The target was a putative chitinase, or possibly one domain of it. Its site was a patch of helices and loops where charged and polar side chains lay beside a small nonpolar surface.

Target sequence: MVTRYENEWQFKQEKWDSLDELMGHSESEPHNEWIEEKARIKKLSWWDKLVGHHGITSDTNVRHIHPIALIGSFTAPRDLITLEMLRAANPAGEEAHHANILPYLNKYALAYKLEQPKAIAHFLSQVGHESQLRVVEEGLRFSARQMKKTYGCRYHNKVNGYNEQTDSCDFGVLRSKLWTETSHYALNAENLASYVYADRMGNGNEASRDGYRYRGRGMLQVTGKSEYQRFTNVHNQRNPSDIQDFVANPDLLVSSTEYGVESAFVFWFTKTGQGGTKLCEVAKTGSVADVTQMVNGGQNGYADRNTRFQALAALMNIN

Starting minibinder: SVDELQIGVIEEQLKKGLTDFEEIFKIFMDQVAKEYGLSPEEYEKGKKKYRKDFKIDYDILKAQ

Predicted starting complex, target first:
């Protein structure tokens, strides 16, 4: 049953994506379509640079190990995550960026016991899709047309979202102010975010500006006042020597690479689904579809998430 | 995407000193047609589809 729905949905998705790019439609988060295009471009550029670098082969360098170096090898901590794994999960990513985040990824993989190969592959593939392994903030400076496509329907879902021809929603409620007050919201991240995230995720009303203040930040896009408070609580509980208030200082999730990375692990560790199932447990044995459902609330971007996962699975010898 | 191309075209042309809306809109439509391989029919349909919101974005960016 899932396979039949998935194939039909993927067929509609591919057709819809082709028409959307031609006609400027997007059925998902403001990031997704542009991230995917940037990933393809970066992949080509990254691969060309990598081929031109001086390669270091482990075979030739290991033949004559000094006794002290050998002792160091036996006592060296083993990394759960490697640069090769980041290349597999995020082939368009810059090597310097991968090197910069790698220590934090390994620190928090150990801290949160993200140790099972399949779970690691799911984590990296999902984060790779969501942010290309970057610590970023949500950009909401949308053109008039794109903001209507992306946020025109409150309670939007992936299949039937906003109908541009009729300015209607198959599900949910039309955000009519995007039409009646277009100039107030277009190309204005603060006004748009304050409106579309109002009264959701622990935010106050539009006038509070909480929707902008607590916009998506970090490697997995912590969004909403309640999620910033939850990250604060979990961080402080686990790090009593480093007390922070991310509700008071939400910019830290972008200005600090480490906090931006940590927030992704807090999301992964604390995310629950139907019946109280935990994302971190499902990821140990579950399918890409199962994990995608828990991360995204649907199957948006499944093909890209699966491509990243399969590359990791091949590298890591996961069935 | 078309929407990022739209903003980029307006900003680039305004920076160069071109302020005529119709000329900037034509530059945008020609670039969309080139990038996405639009047929003449798709080009004309796109002009009708994009014009109203393009004008709003143009007016905002021009005022800045």
């Amino acid at each position: 049953m899932v396979t039949r729905y998935e194939n039909e949905w993927q067929f509609k998705q591919e057709k819809w994506d082709s028409l959307d790019e031609l006609m400027g439609h997007s059925e998902s988060e403001p990031h997704n379509e542009w991230i995917e295009e940037k990933a393809r471009i970066k992949k080509l550029s990254w691969w060309d640079k990598l081929v031109g670098h001086h390669g270091i082969t482990s075979d030739t360098n290991v033949r004559h190990i000094h006794p002290i170096a050998l002792i160091g090898s036996f006592t060296a901590p083993r990394d759960l995550i490697t640069l090769e794994m980041l290349r597999a999960a995020n082939p368009a990513g810059e090597e310097a960026h991968h090197a910069n985040i790698l220590p934090y990824l390994n620190k928090y993989a150990l801290a949160y016991k993200l140790e099972q190969p399949k779970a690691i592959a799911h984590f990296l593939s999902q984060v790779g899709h969501e942010s290309q392994l970057r610590v970023v903030e949500e950009g909401l400076r949308f053109s008039a047309r794109q903001m209507k496509k992306t946020y025109g329907c409150r309670y939007h879902n992936k299949v039937n979202g906003y109908n541009e021809q009729t300015d209607s929603c198959d599900f949910g409620v039309l955000r009519s102010k995007l039409w009646t007050e277009t100039s107030h919201y277009a190309l204005n991240a603060e006004n748009l975010a304050s409106y579309v995230y109002a009264d959701r995720m622990g935010n106050g009303n539009e006038a509070s500006r909480d929707g902008y203040r607590y916009r998506g930040r970090g490697m997995l896009q912590v969004t909403g006042k309640s999620e910033y408070q939850r990250f604060t609580n979990v961080h402080n509980q686990r790090n009593p020597s480093d007390i922070q208030d991310f509700v008071a200082n939400p910019d830290l999730l972008v200005s600090s690479t480490e906090y931006g990375v940590e927030s992704a692990f807090v999301f992964w560790f604390t995310k629950t689904g139907q019946g109280g199932t935990k994302l971190c447990e499902v990821a140990k044995t579950g399918s890409v579809a199962d994990v995608t459902q828990m991360v995204n609330g649907g199957q948006n971007g499944y093909a890209d998430r699966n491509t990243r996962f399969q590359a990791l699975a091949a590298l890591m010898n996961i069935n | 995407s078309v929407d990022e191309l739209q903003i980029g075209v307006i900003e680039e042309q305004l920076k160069k000193g071109l302020t005529d809306f119709e000329e900037i809109f034509k530059i945008f439509m020609d670039q969309v047609a080139k990038e996405y391989g639009l047929s003449p029919e798709e080009y004309e349909k796109g002009k009708k589809k994009y014009r109203k919101d393009f004008k709003i974005d143009y007016d905002i960016l021009k005022a800045q």

The binder had 64 residues in three helices and met the site mainly through helices 1 and 3. Below, residues with three-digit numbers belong to the target, and the others to the binder unless stated. Every structure, gain and loss described here was computed rather than measured. Each design was made from the running best, initially the starting sequence.

The first design combined D3N, Y36I and D53Y. Loop residue D3 had formed a salt bridge with R145, and D53 in helix 3 another with K148, while Y36 in helix 2 grazed the target's L22. Following these changes, the complex was predicted to be less stable. No reliable pose emerged, perhaps because both acids facing those basic residues were gone.

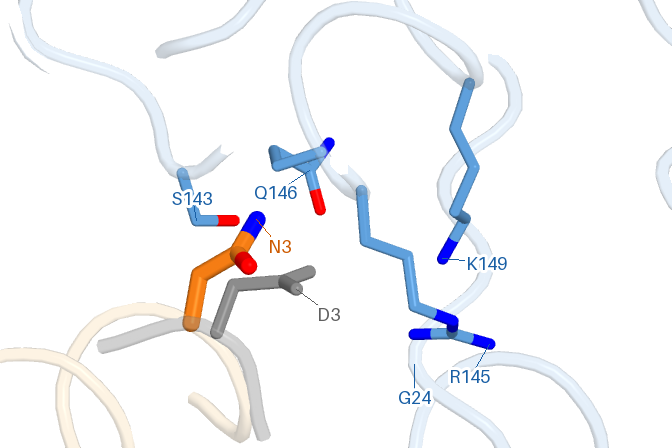
D3N near target G24, S143, R145, Q146 and K149, with the old side chain gray, the new one orange and target residues blue. Dashes in these pictures mark polar contacts in a single prediction; a bond that most other predictions lack is treated as absent in the text.

L38A shortened a loop residue that had no lasting contact with the target. By the model's reckoning, this variant was a stronger binder, and it became the running best. The alanine made no steady contact either. The pose shifted, but the contacts did not explain the gain.

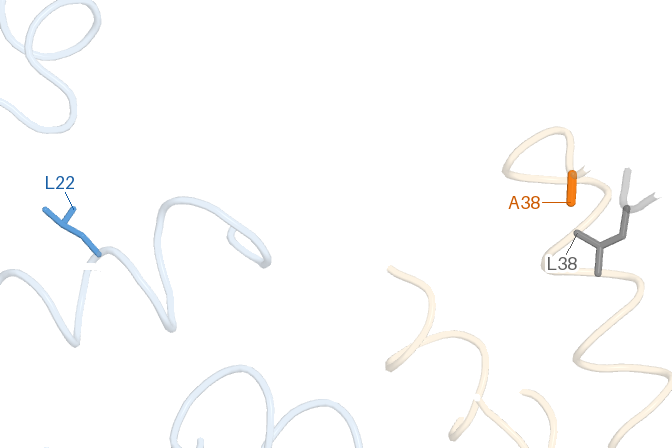
L38A near target L22.

D3N, Q6H and D57Y came next. D3 had paired with R145, and Q6 in helix 1 had brushed S143. D57 in helix 3 had rested against S143 and L187 while hydrogen-bonding to the backbone of A144. Introducing the changes gave much looser predicted binding, with no dependable placement. A bulky tyrosine probably could not reproduce the aspartate's close approach to the backbone, though its effect was not isolated.

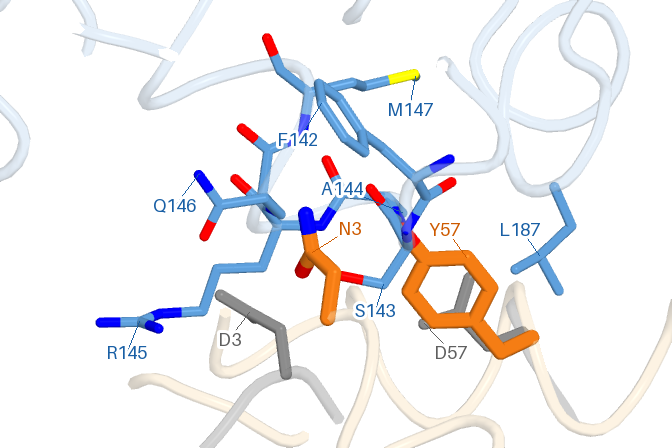
D57Y and D3N near target S143, A144, R145, Q146 and L187.

V2R replaced a loop valine that skimmed R145, while D57E lengthened the acid bonded to A144. Following this pair, the modelled complex was far less stable and its geometry uncertain. Glutamate kept the charge, so reach may have mattered at position 57, although the new arginine could also have repelled R145.

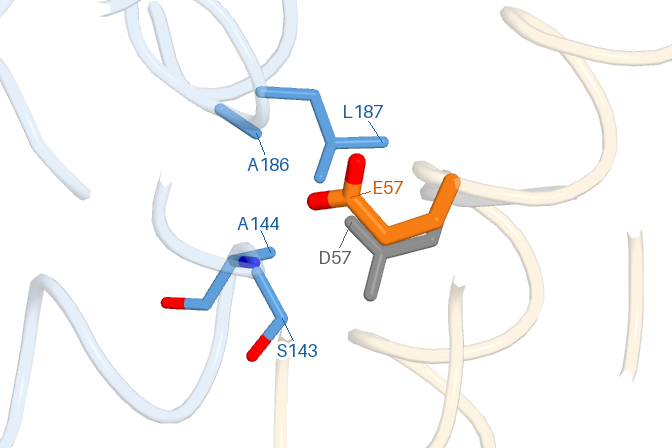
D57E near target S143, A144, A186 and L187.

I56V and L61Q altered helix 3, where I56 had lain against T182 and S183, and L61 against L187. The model judged this variant a far weaker binder than the running best. In a shifted pose, V56 kept both partners and added A144, and Q61 still met L187. The contacts survived, but a smaller side chain and a more polar one may have buried less nonpolar surface.

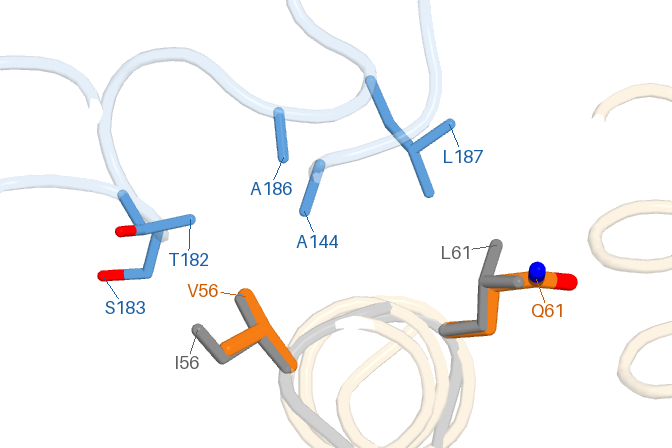
I56V and L61Q near target A144, T182, S183, A186 and L187.

E11K reversed a helix 1 charge that had paired with R141, and I56N put an amide at the contact with T182 and S183. With both introduced, computed binding was much looser, and the binder could not be placed reliably. Repulsion from R141 and lost hydrophobic packing were both plausible causes.

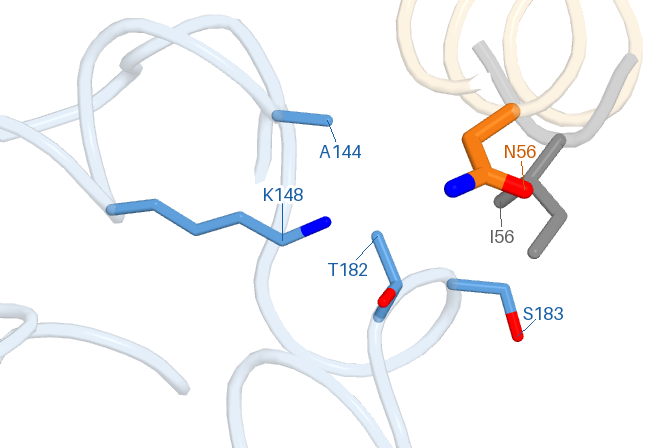
I56N near target A144, K148, T182 and S183.

I56F alone exchanged the same isoleucine, beside T182 and S183, for an aromatic residue. Following this change, the predicted complex was far less stable, with no trustworthy pose. Here the loss belonged to position 56, and it suggested that the ring was too large or the wrong shape for the space.

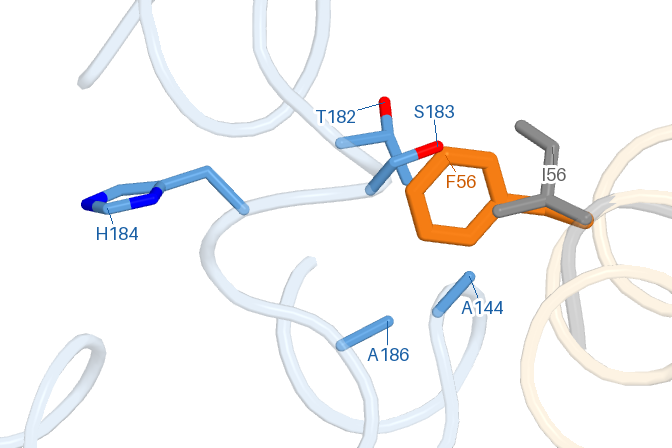
I56F near target A144, T182, S183, H184 and A186.

K49Q and I60V both fell in helix 3. K49 had formed a salt bridge with E164 while lying near the like charge of R145, and I60 had covered S183, A186 and L187. By the model's estimate, the variant was a weaker binder. As the pose moved, Q49 only grazed R145 and V60 lost A186, although D57 gained packing against A144. The lost ion pair and reduced coverage apparently outweighed any relief from repulsion.

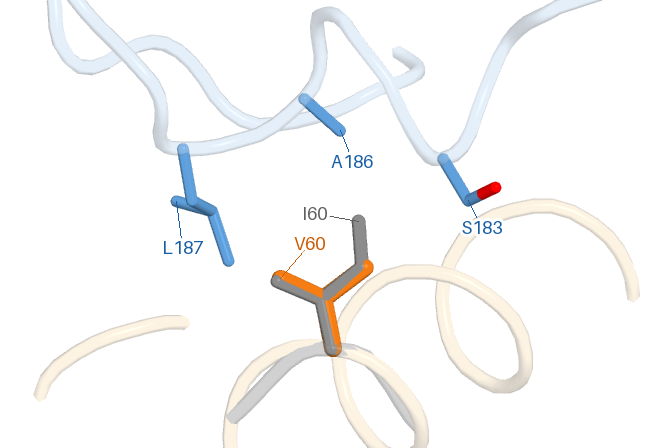
I60V near target S183, A186 and L187.

Another design joined E4D, E35K and I56L. Neither E4 in the opening loop nor E35 in helix 2 had a steady partner, whereas I56 sat against T182 and S183. Making these changes loosened predicted binding greatly and left the pose unresolved. Isoleucine's branching may have mattered as well as its size, but the other changes could have contributed.

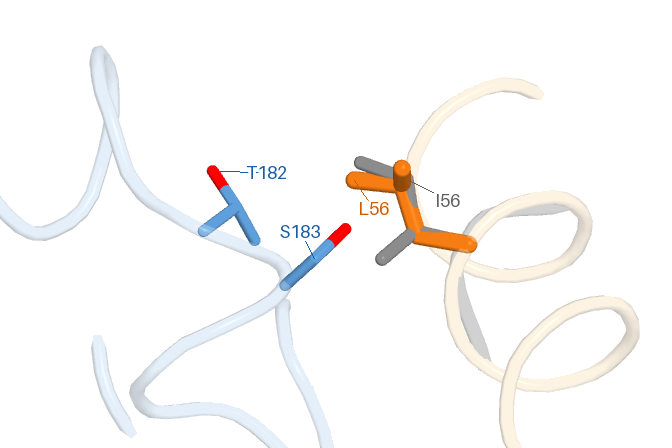
I56L near target T182 and S183.

E4D was then paired with Q31K in helix 2, both at positions without steady target contact. Following these changes, the modelled complex was more stable, and both were carried forward. In an adjusted pose, D4 hydrogen-bonded to the backbone and side chain of S143 and lay against Q146, while K49 lost its salt bridge to E164. K31 remained unengaged. The shorter acid seemed well placed to hold S143, though the credit belonged to the pair.

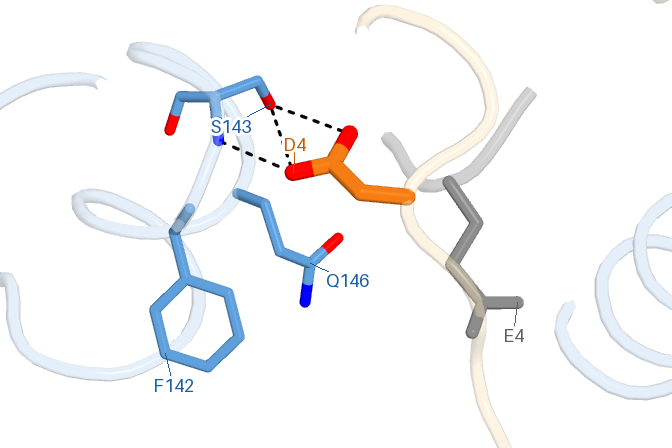
E4D near target F142, S143 and Q146.

L14F, D30N and E42Q changed one residue in each helix, none in sustained contact with the target. The model rated this variant a stronger binder, making it the running best. The pose shifted, but the new residues also stayed off the target, so direct contacts offered no explanation.

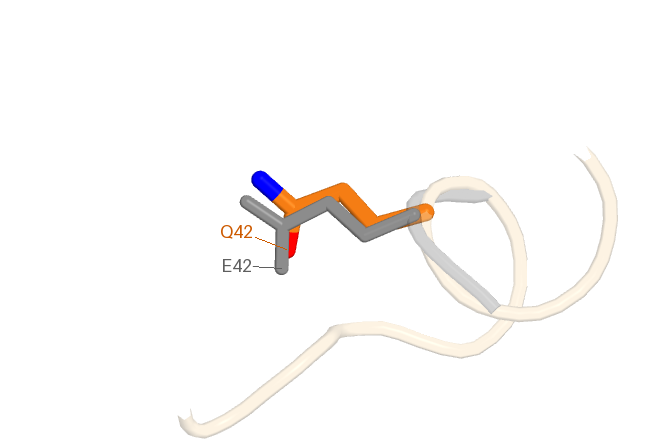
E42Q, with no target residue near enough to draw.

L18N made a loop leucine polar at a position with no regular target partner. Once it was introduced, predicted binding was looser. N18 found no partner either, but the pose moved, and D4 lost its packing against S143 and Q146, as did Q6 against S143. The change may have acted indirectly, through the seating of helix 1.

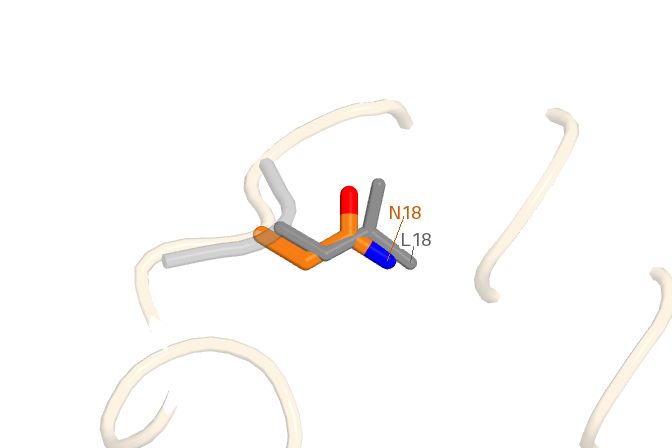
L18N, with no target residue within drawing range.

F28W and E35K replaced helix 2 residues that lightly touched R145, and L61K replaced the leucine resting on L187. Following these changes, the computed complex was far less stable. W28 had no steady contact, K35 grazed the target's M23, and D4 and Q6 lost packing in the shifted pose. K61 still met L187 but brought a positive charge near R141, a likely source of repulsion.

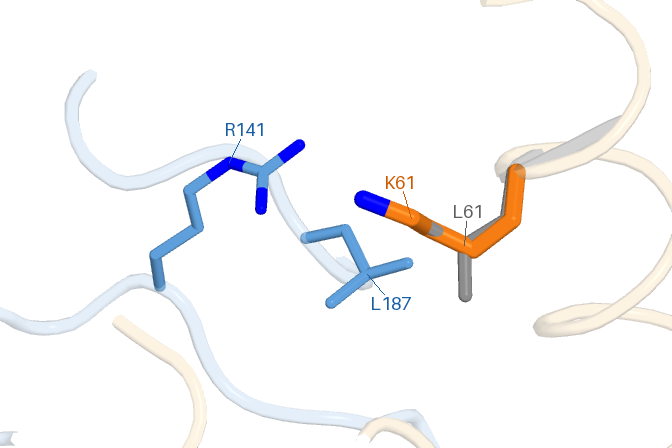
L61K near target R141 and L187.

I7V trimmed a helix 1 residue lying against S143 and L187, while A38L restored the original leucine at a loop position off the interface. By the model's reckoning, the variant was a much weaker binder. V7 kept both partners and L38 had none, but the pose changed: D3 gained contact with Q146, and D4 lost its hydrogen bonds to S143. Undoing the earlier gain at position 38 and shrinking I7 could each have contributed.

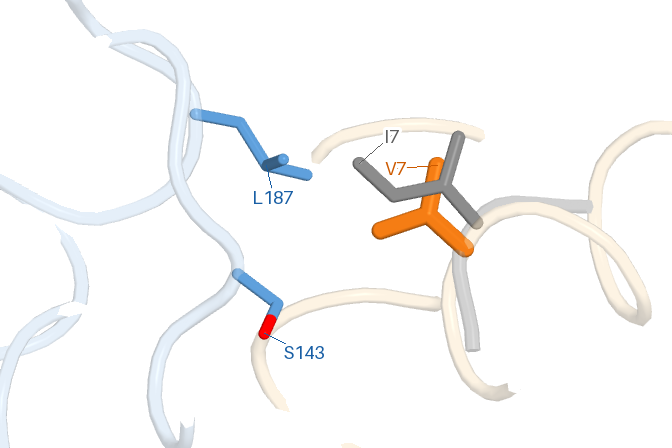
I7V near target S143 and L187.

D4A, K49Y and Y50A were made together. In the running best, D4 bonded to S143, K49 bonded to the backbone of E164 and paired with D167, and Y50 lay against R145 while bonding to E164. Introducing the changes gave far looser modelled binding and no credible pose. Losing polar anchors in both the opening loop and helix 3 was the likely reason.

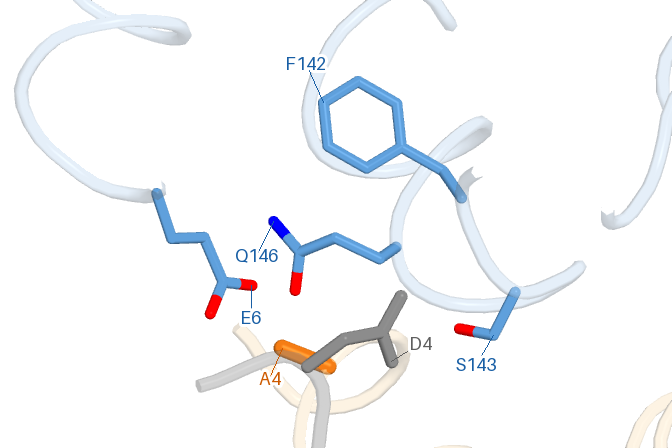
D4A near target E6, F142, S143 and Q146.

K49F, D53E and D57N ran along helix 3, where K49 had engaged E164 and D167, D53 had paired with K148, and D57 had bonded to A144. Following these changes, the complex was predicted to be far less stable, and its arrangement was unclear. Phenylalanine could not replace lysine's ion pair, and even the modest changes in length and charge at the aspartates may have been costly.

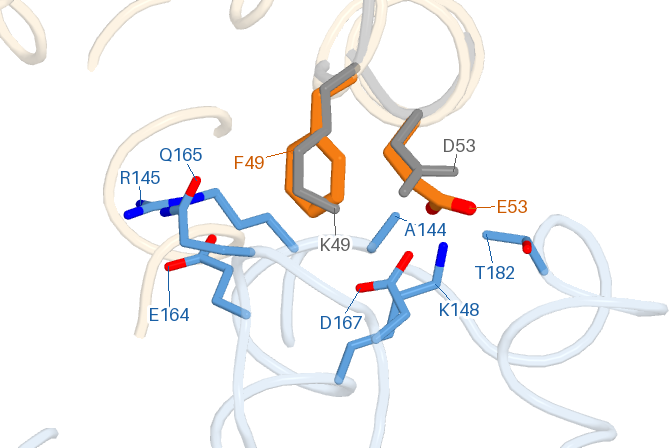
K49F and D53E near target A144, R145, K148, E164 and D167.

Y36R, K49R and D53V replaced a tyrosine that by now hydrogen-bonded to R145 and E164, together with the partners of D167 and K148. The model found this variant a far weaker binder than the running best. It adopted a different pose, in which neither arginine held the target and V53 lay against R145. Adding positive charge and removing an acid probably suited the basic surface around R145 and K148 poorly.

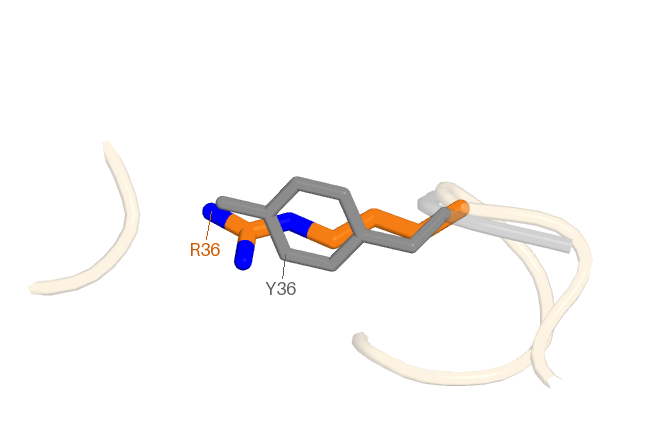
Y36R, with no target residue close enough to show.

The best design overall carried E4D, L14F, D30N, Q31K, L38A and E42Q. It was predicted to bind far better than the start, with a confidently modelled interface.

Final sequence: SVDDLQIGVIEEQFKKGLTDFEEIFKIFMNKVAKEYGASPEQYEKGKKKYRKDFKIDYDILKAQ

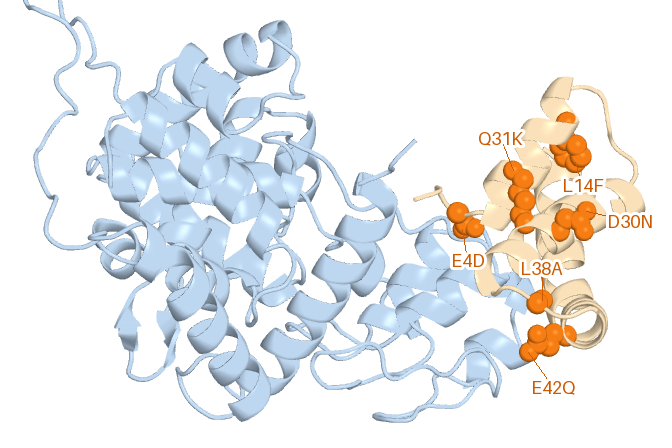
The final complex, with the target pale blue, the binder pale orange and side chains that differ from the start as orange spheres.

For this target, the predictions favored aliphatic side chains over the nonpolar patch: binder I7, I60 and L61 around target L187, and I56 against T182 and S183. Every design that shortened these residues, reshaped them or made them polar fared worse, although only I56F was tested alone.

Around that patch, they favored short acids, with D4 bonding to S143, D57 to the backbone of A144, and D53 pairing with K148. Tyrosines at positions 36 and 50 engaged R145 and E164, lysine at 49 reached D167, and glutamines at 6 and 64 bonded to S143 and R141 respectively. Mostly on the evidence of combined changes, the predictions argued against replacing D53 or D57 and against adding positive charge near R141 or R145. They also preferred alanine to leucine at position 38 and leucine to asparagine at 18, loop positions that seemed to influence how the binder sat without holding the target themselves.